Editing a helical minibinder against a SufE family protein

The binder covered a surface of loops and flanking helices on its target, a SufE family protein from a Planctomycetia bacterium. Lysines and arginines dotted this surface, among small polar residues and exposed hydrophobic side chains. Every structure and binding outcome here came from computation rather than experiment.

Target sequence: MARPNYTIIDFEKYLNQKRSEFNSYRKSGIQYVNKKLIELGRTLGEYPEVWKVKSNRVKGCTSNVFINIYLTNGKIFYSGHSDSEVVRGQLALLINGLNMLTPEEIVNHTEQYLNDFVKNTDVRFSMTISRANSLGTLYQFMKIKAEEFLN

Starting binder, 90 residues: NEEMEEELQAVLQNFQKEQRALPQIFQEVIKALKKYAKSGEISKGQFEKEVKEVRKMYNKENRELAREYKKSVKQIKAMHHHHHHHHHHH

Computed backbone of the complex, before any changes:
Amino acid sequence: MARPNYTIIDFEKYLNQKRSEFNSYRKSGIQYVNKKLIELGRTLGEYPEVWKVKSNRVKGCTSNVFINIYLTNGKIFYSGHSDSEVVRGQLALLINGLNMLTPEEIVNHTEQYLNDFVKNTDVRFSMTISRANSLGTLYQFMKIKAEEFLN
Amino acid sequence: NEEMEEELQAVLQNFQKEQRALPQIFQEVIKALKKYAKSGEISKGQFEKEVKEVRKMYNKENRELAREYKKSVKQIKAMHHHHHHHHHHH
């Protein structure tokens, strides 16, 4: 569980593993892919009601989405919530990859790896992700929050 | 009130964008399944099963998108109701 010295190299490895994992579900069908994403979302912890404030609400999403951020020992920690099971899965995918990176790493080095992940993952996974508000929208909100720690 | 109206408009615009996108996404998935069947990556039987599942999921997501939109409108209104009664400056 502890991830000392987690870096951008580990983020790339994480996304490569997730791409391979979800692409391996190709023969199992779209309901199985959706089930796996929802299961991933169940790994999100509880999100305190007091953190459901305007500044934490992701604007422009059809679903209610809240993302909180804090910095500890130079590392970023996100927490997230949504009314949508699929969006919680998307949040978990991002949070599990981005937590323990520095603000600089998130802002400057993660976007290309995420874009490659989306491009190279099976279209049935992309259908599940894109209609619940794109993974990119959530990521951009998280990136902007991390950028606040650089200024 | 003006801030609330802007947020409600943004959610509405995104909801409408996603509604228009769903048929296009559905067709891209069907196109990919046809390609998999042609290459032998999936059988014709699996292709037919997957098309049925994709259609079922498409219908479910149309309903879920509308439900999510309604919940978002309610949340936005609730958040601005509390702000209208912040009284230390009146």

The binder laid two helices across the target's loop around T62, its hydrophobic I30 and M127, and basic residues including R26, R124 and R131. Each mutant was made from the current lead, at first the starting binder, and compared with it. All edits were to the binder.

1. S72Q, when placed in the current lead, shifted predicted binding very unfavorably. The serine, in helix 2, had hydrogen-bonded to the backbone of target T62 and N64. Glutamine made no lasting contact, and the binder moved. A short side chain probably suited this close approach to the loop, where a longer one could not place its polar tip.

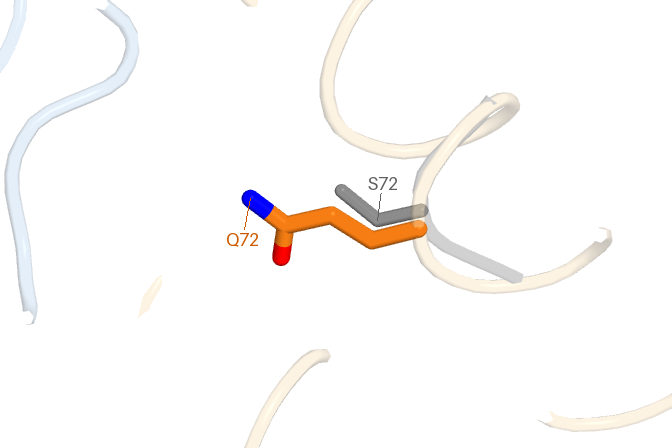
S72Q, with the old binder laid onto the new pose, in the close-up colours of gray for old side chains, orange for new and blue for the target, of which no residue is near enough to draw. Only one of the repeated predictions is pictured each time, with dashes for its possible hydrogen bonds; the text counts only contacts that most of the models share.

2. For F15A, E18K and Q75L together, predicted binding was sharply down. In helix 1, alanine gave up the phenylalanine's packing against target T62, while lysine kept a hydrogen bond to that threonine. In helix 2, L75 only grazed target R57, whereas glutamine had rested on target N64 and F66. The binder repositioned, and no single edit could be blamed.

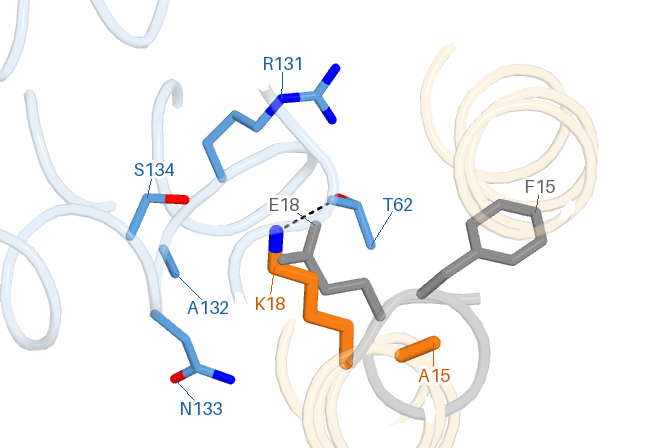
E18K and F15A near target T62, R131, A132 and N133.

3. Owing to E61P, S72D and H80Y, all in helix 2, the modelled complex weakened. Proline, which tends to disrupt helices, removed a salt bridge to target R131. D72 formed its own bridge to that arginine but lacked the serine's backbone hydrogen bonds. Y80, like the histidine, merely brushed target K54. The pose changed, and the new charge pair apparently did not cover the losses.

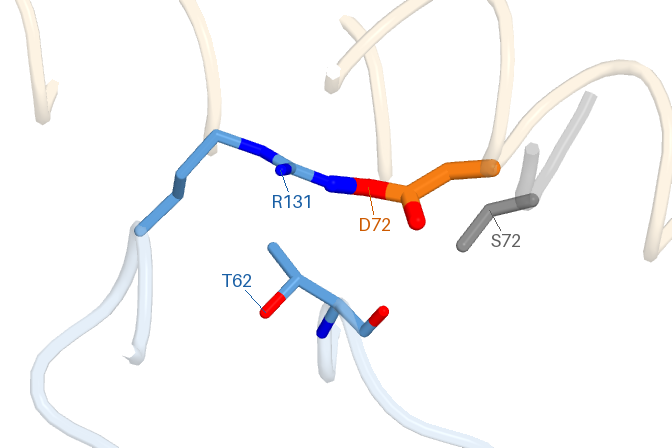
S72D near target T62 and R131, with the old binder laid onto the new pose.

4. The predicted effect of Y36F, E53R and E68M on binding was a reduction. F36, in helix 1, still lay against target R26. In helix 2, R53 lost the glutamate's contact with target Q31, and M68 packed on target S63 and S84 without the hydrogen bond to S84. Trading away polar partners, and acidic charge near a basic surface, may have been the cost.

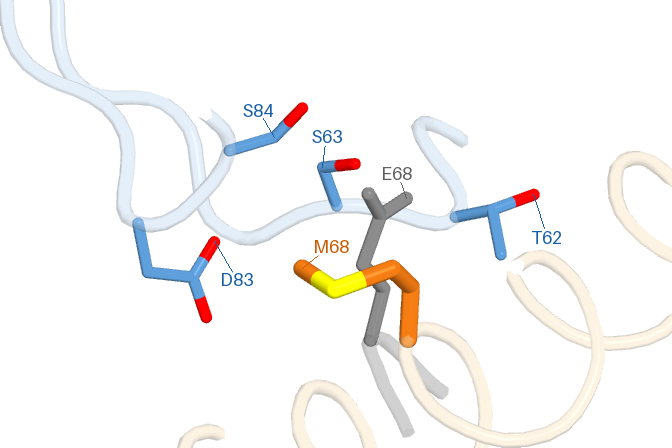
E68M beside target T62, S63, D83 and S84.

5. L33F left predicted binding about where it was. The leucine, in helix 1, had only skimmed target R124, whereas the larger ring reached target I30. The binder also shifted, losing the salt bridge from its E61 to target R131, so gains and losses may have cancelled.

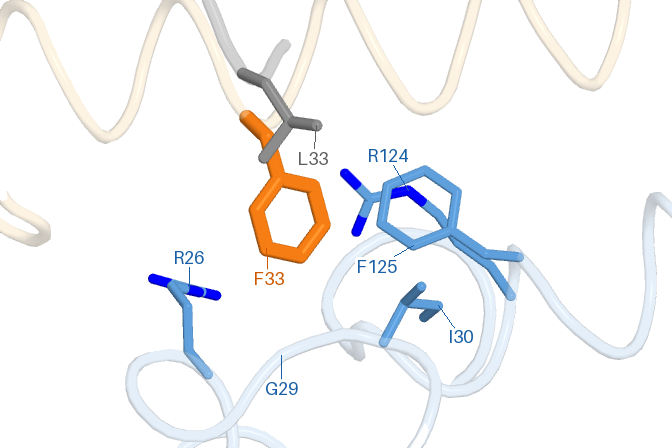
L33F among target R26, I30, R124 and F125.

6. With E7R, N14F and E18R, all in helix 1, computed binding fell steeply. R7 lost the glutamate's salt bridge to target K59. F14 still touched target G60 but could not reproduce the asparagine's hydrogen bonds to the G60 backbone and T62. R18 also gave up a hydrogen bond to target T62, and the pose moved. Together the edits probably undid this helix's polar hold on the loop.

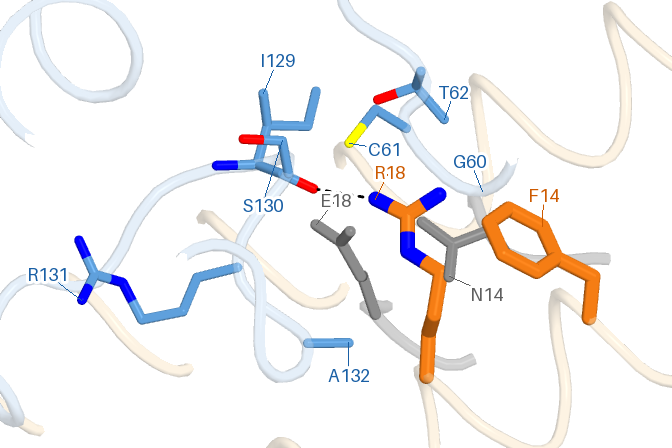
E18R and N14F near target G60, C61, T62 and R131.

7. E18Y, L22M and M57N were predicted to loosen the complex. Y18 spread over target T62, R131, A132 and N133 and hydrogen-bonded to the A132 backbone, in place of the glutamate's bond to T62. M22 lay against target R131 as leucine had. In helix 2, N57 exchanged packing on target N34 for a hydrogen bond to target Q31. The tyrosine's broad footprint thus did not ensure a gain, although its own contribution was not isolated.

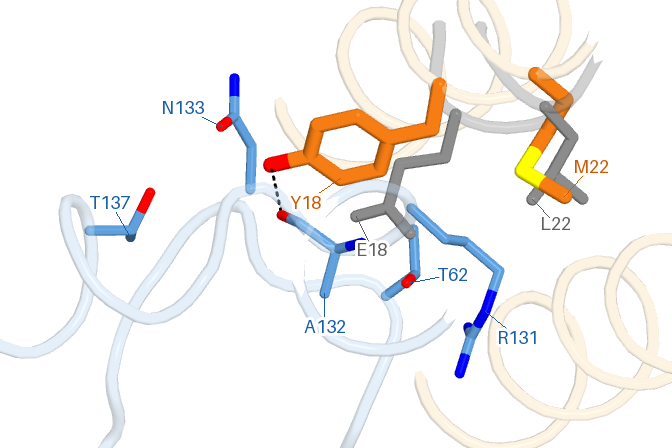
E18Y and L22M near target T62, R131, A132 and N133.

8. The effect of L33M on computed binding was essentially neutral. Methionine made no persistent contact, and leucine had offered little to lose. Taken with L33F, this suggested a peripheral position that tolerated different hydrophobic side chains.

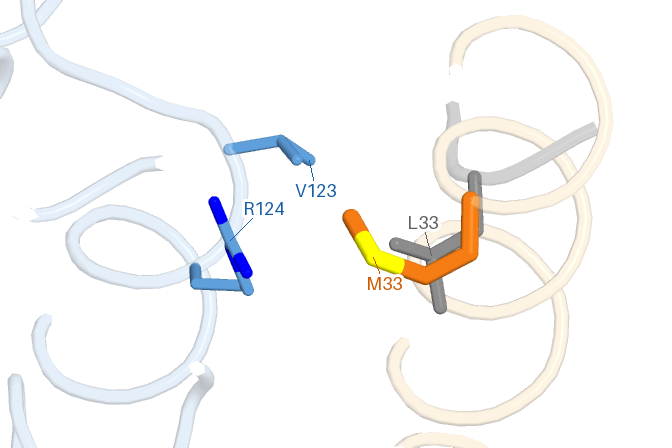
L33M near target V123 and R124.

9. L65D shifted predicted binding strongly for the worse. The leucine, in helix 2, had packed against target T62, which the shorter aspartate hardly reached. No other contact change stood out. The threonine probably benefited from nonpolar cover, and a carboxylate is costly to shield from water without a partner.

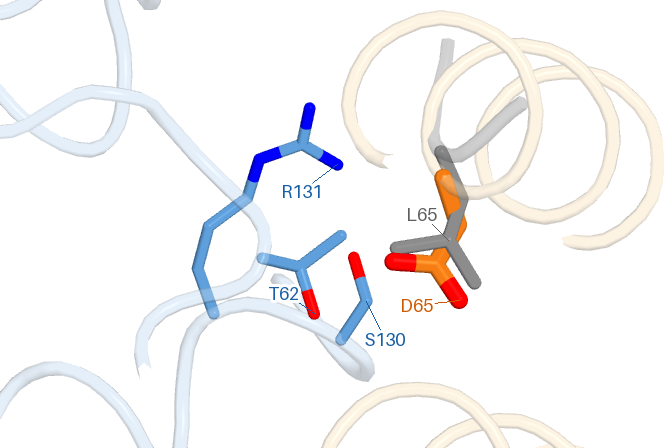
L65D near target T62, S130 and R131.

10. For E18A, predicted binding was down. Alanine could not make the glutamate's hydrogen bond to target T62, and binder F15 and L65 lost their packing on that residue too. This single edit suggested that E18 helped seat its neighbours around the threonine.

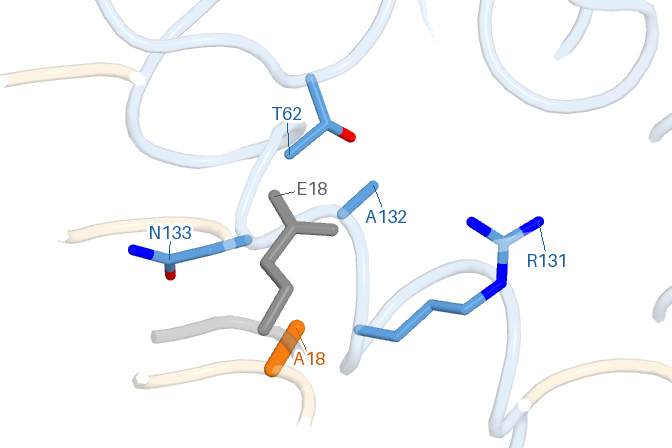
E18A near target T62, R131, A132 and N133.

11. Owing to M79F, the modelled complex weakened greatly. Late in helix 2, phenylalanine touched target V53, K54, R57 and F66, just as methionine had. Yet the binder shifted, and its distant F15 and E18 came away from target T62. The local contacts did not explain the drop, but a rigid ring may have fitted this patch only by displacing the binder.

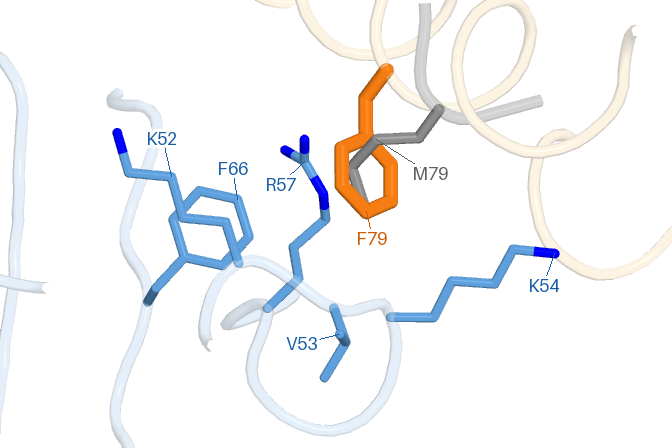
M79F among target V53, K54, R57 and F66.

12. The predicted effect of Y36E on binding was an improvement. Tyrosine had simply leaned on target R26, whereas glutamate formed salt bridges with target R26 and R124. An acid between these arginines plausibly complemented them better than an uncharged ring. This mutant became the current lead.

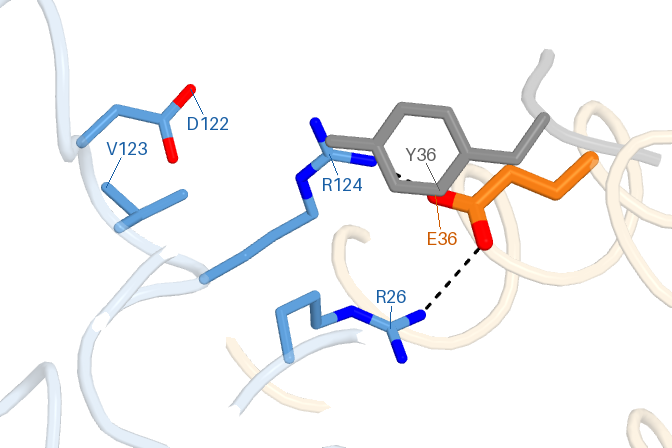
Y36E near target R26, D122, V123 and R124.

13. E36L, E68D and Y69F, placed in the new lead, left predicted binding roughly unchanged. L36 abandoned the arginine salt bridges. D68 let go of target S84 but hydrogen-bonded to target S63 and kept a salt bridge that E68 made to target R131 in this lead. F69, like the tyrosine, scarcely met target T62. Either the helix 2 edits compensated or the bridges at position 36 were dispensable; the contacts did not say which. The lead kept E36.

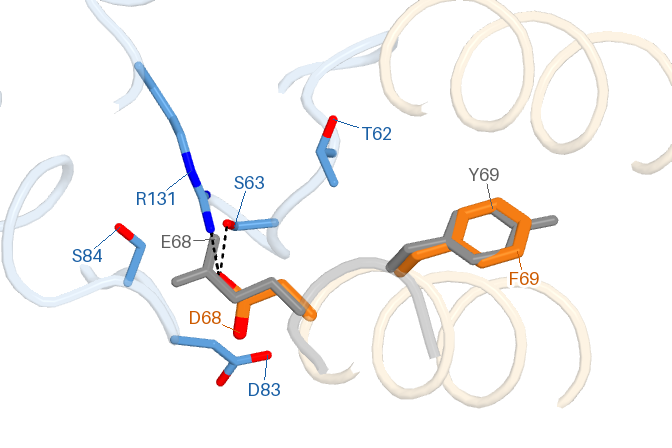
E68D and Y69F near target T62, S63, S84 and R131.

14. For E53I, L65Y and K71D, all in helix 2, computed binding was down. I53 still packed against target Q31, and Y65 kept contact with target T62, adding a hydrogen bond to it and packing on target R131. D71 retained a backbone hydrogen bond to target N64 but put negative charge beside target D83, where lysine had rested. Repulsion was a likely contributor, though it was not tested alone.

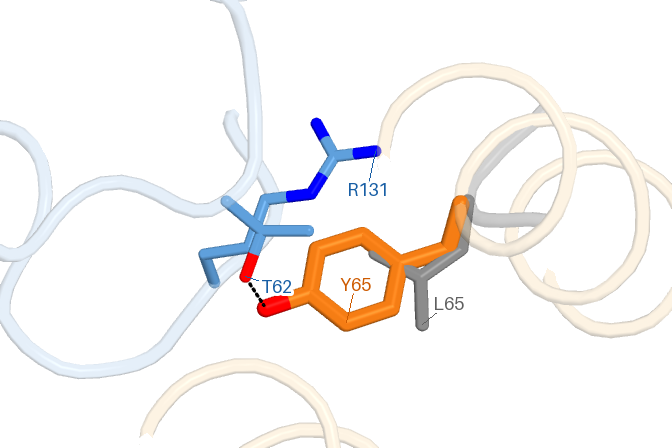
L65Y beside target T62 and R131.

15. With F15H, L33N and I76V, the modelled complex weakened markedly. H15 stayed against target T62 but lost the backbone hydrogen bond that F15 made to it in the current lead. N33 gained a hydrogen bond to target R124, while V76, in helix 2, largely withdrew from target R57, on which isoleucine had packed. Each edit reduced hydrophobic bulk, which may have outweighed the new bond.

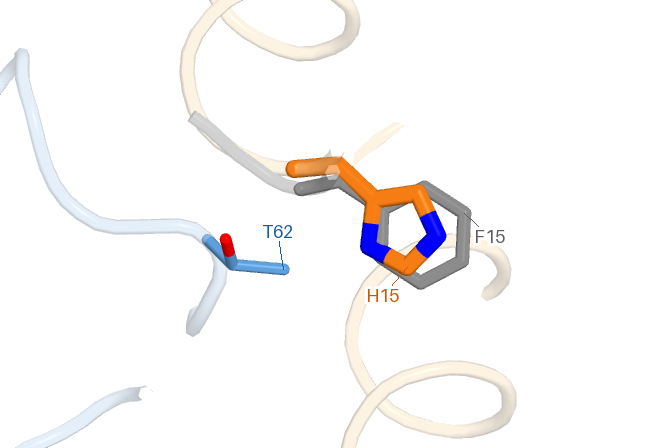
F15H beside target T62.

16. The predicted effect of V11K on binding was a large reduction. In the current lead, this helix 1 valine packed against target T62. Lysine kept that contact and hydrogen-bonded to the target C61 backbone, but brought positive charge close to target R57. Binder F15 also lost its backbone bond to the threonine. Repulsion and crowding at the loop were plausible causes.

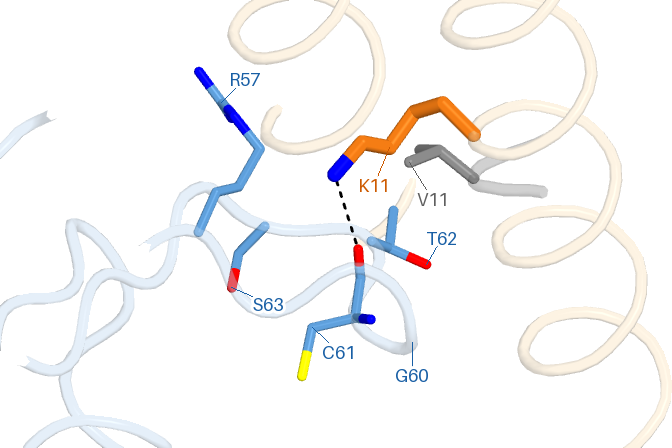
V11K near target R57, G60, C61 and T62.

17. Q46F, K71R and H83E shifted predicted binding favorably. In helix 2, R71 kept the lysine's contacts and added a salt bridge to target D83 and a hydrogen bond to its backbone. F46 only brushed target K27 and G29, and position 83, in the binder's tail, made no lasting contact before or after. Arginine's broad, hydrogen-bonding tip offered the clearest explanation, but no mutant isolated it. All three edits were carried forward.

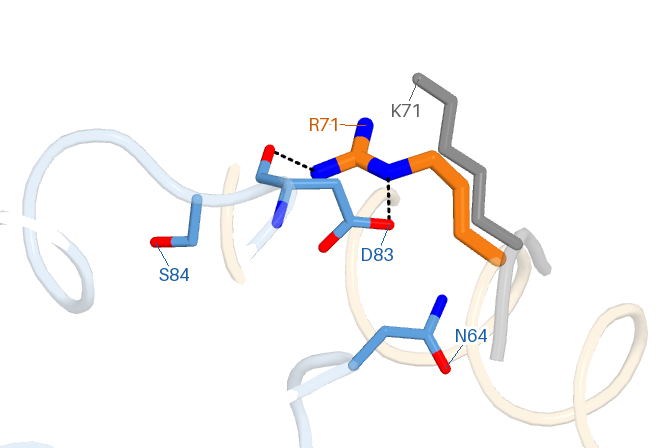
K71R near target N64, D83 and S84.

The best design overall carried Y36E, Q46F, K71R and H83E. It was predicted to bind far better than the starting binder, with a confidently modelled interface.

Final binder: NEEMEEELQAVLQNFQKEQRALPQIFQEVIKALKKEAKSGEISKGFFEKEVKEVRKMYNKENRELAREYKRSVKQIKAMHHHEHHHHHHH

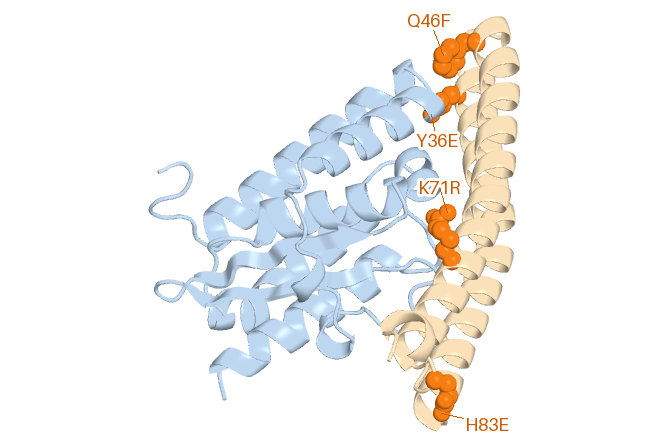
The whole final complex, with the target pale blue, the binder pale orange and the side chains that differ from the start as orange spheres.

The predictions favored a binder that held the target's T62 loop closely, with small, hydrogen-bonding S72, hydrophobic L65, uncharged V11, and E18 as a hydrogen-bond acceptor. Binder N14 and F15 also held this loop, though they were changed only in combinations. Flexible M79 suited the target patch around V53 and F66, while binder I25, V29, V54 and M57 covered target M127 in the final model.

Around these, the predictions favored matched charges: binder E7 facing target K59, E61 and E68 facing target R131, and probably R71 facing target D83. Glutamate at binder position 36, between target R26 and R124, beat tyrosine but was not shown to be essential, and position 33 tolerated hydrophobic swaps. The models argued against a longer side chain at binder position 72, a rigid ring at 79, a short acid at 65, truncation at 18, and like charges beside target R57 or, less certainly, D83.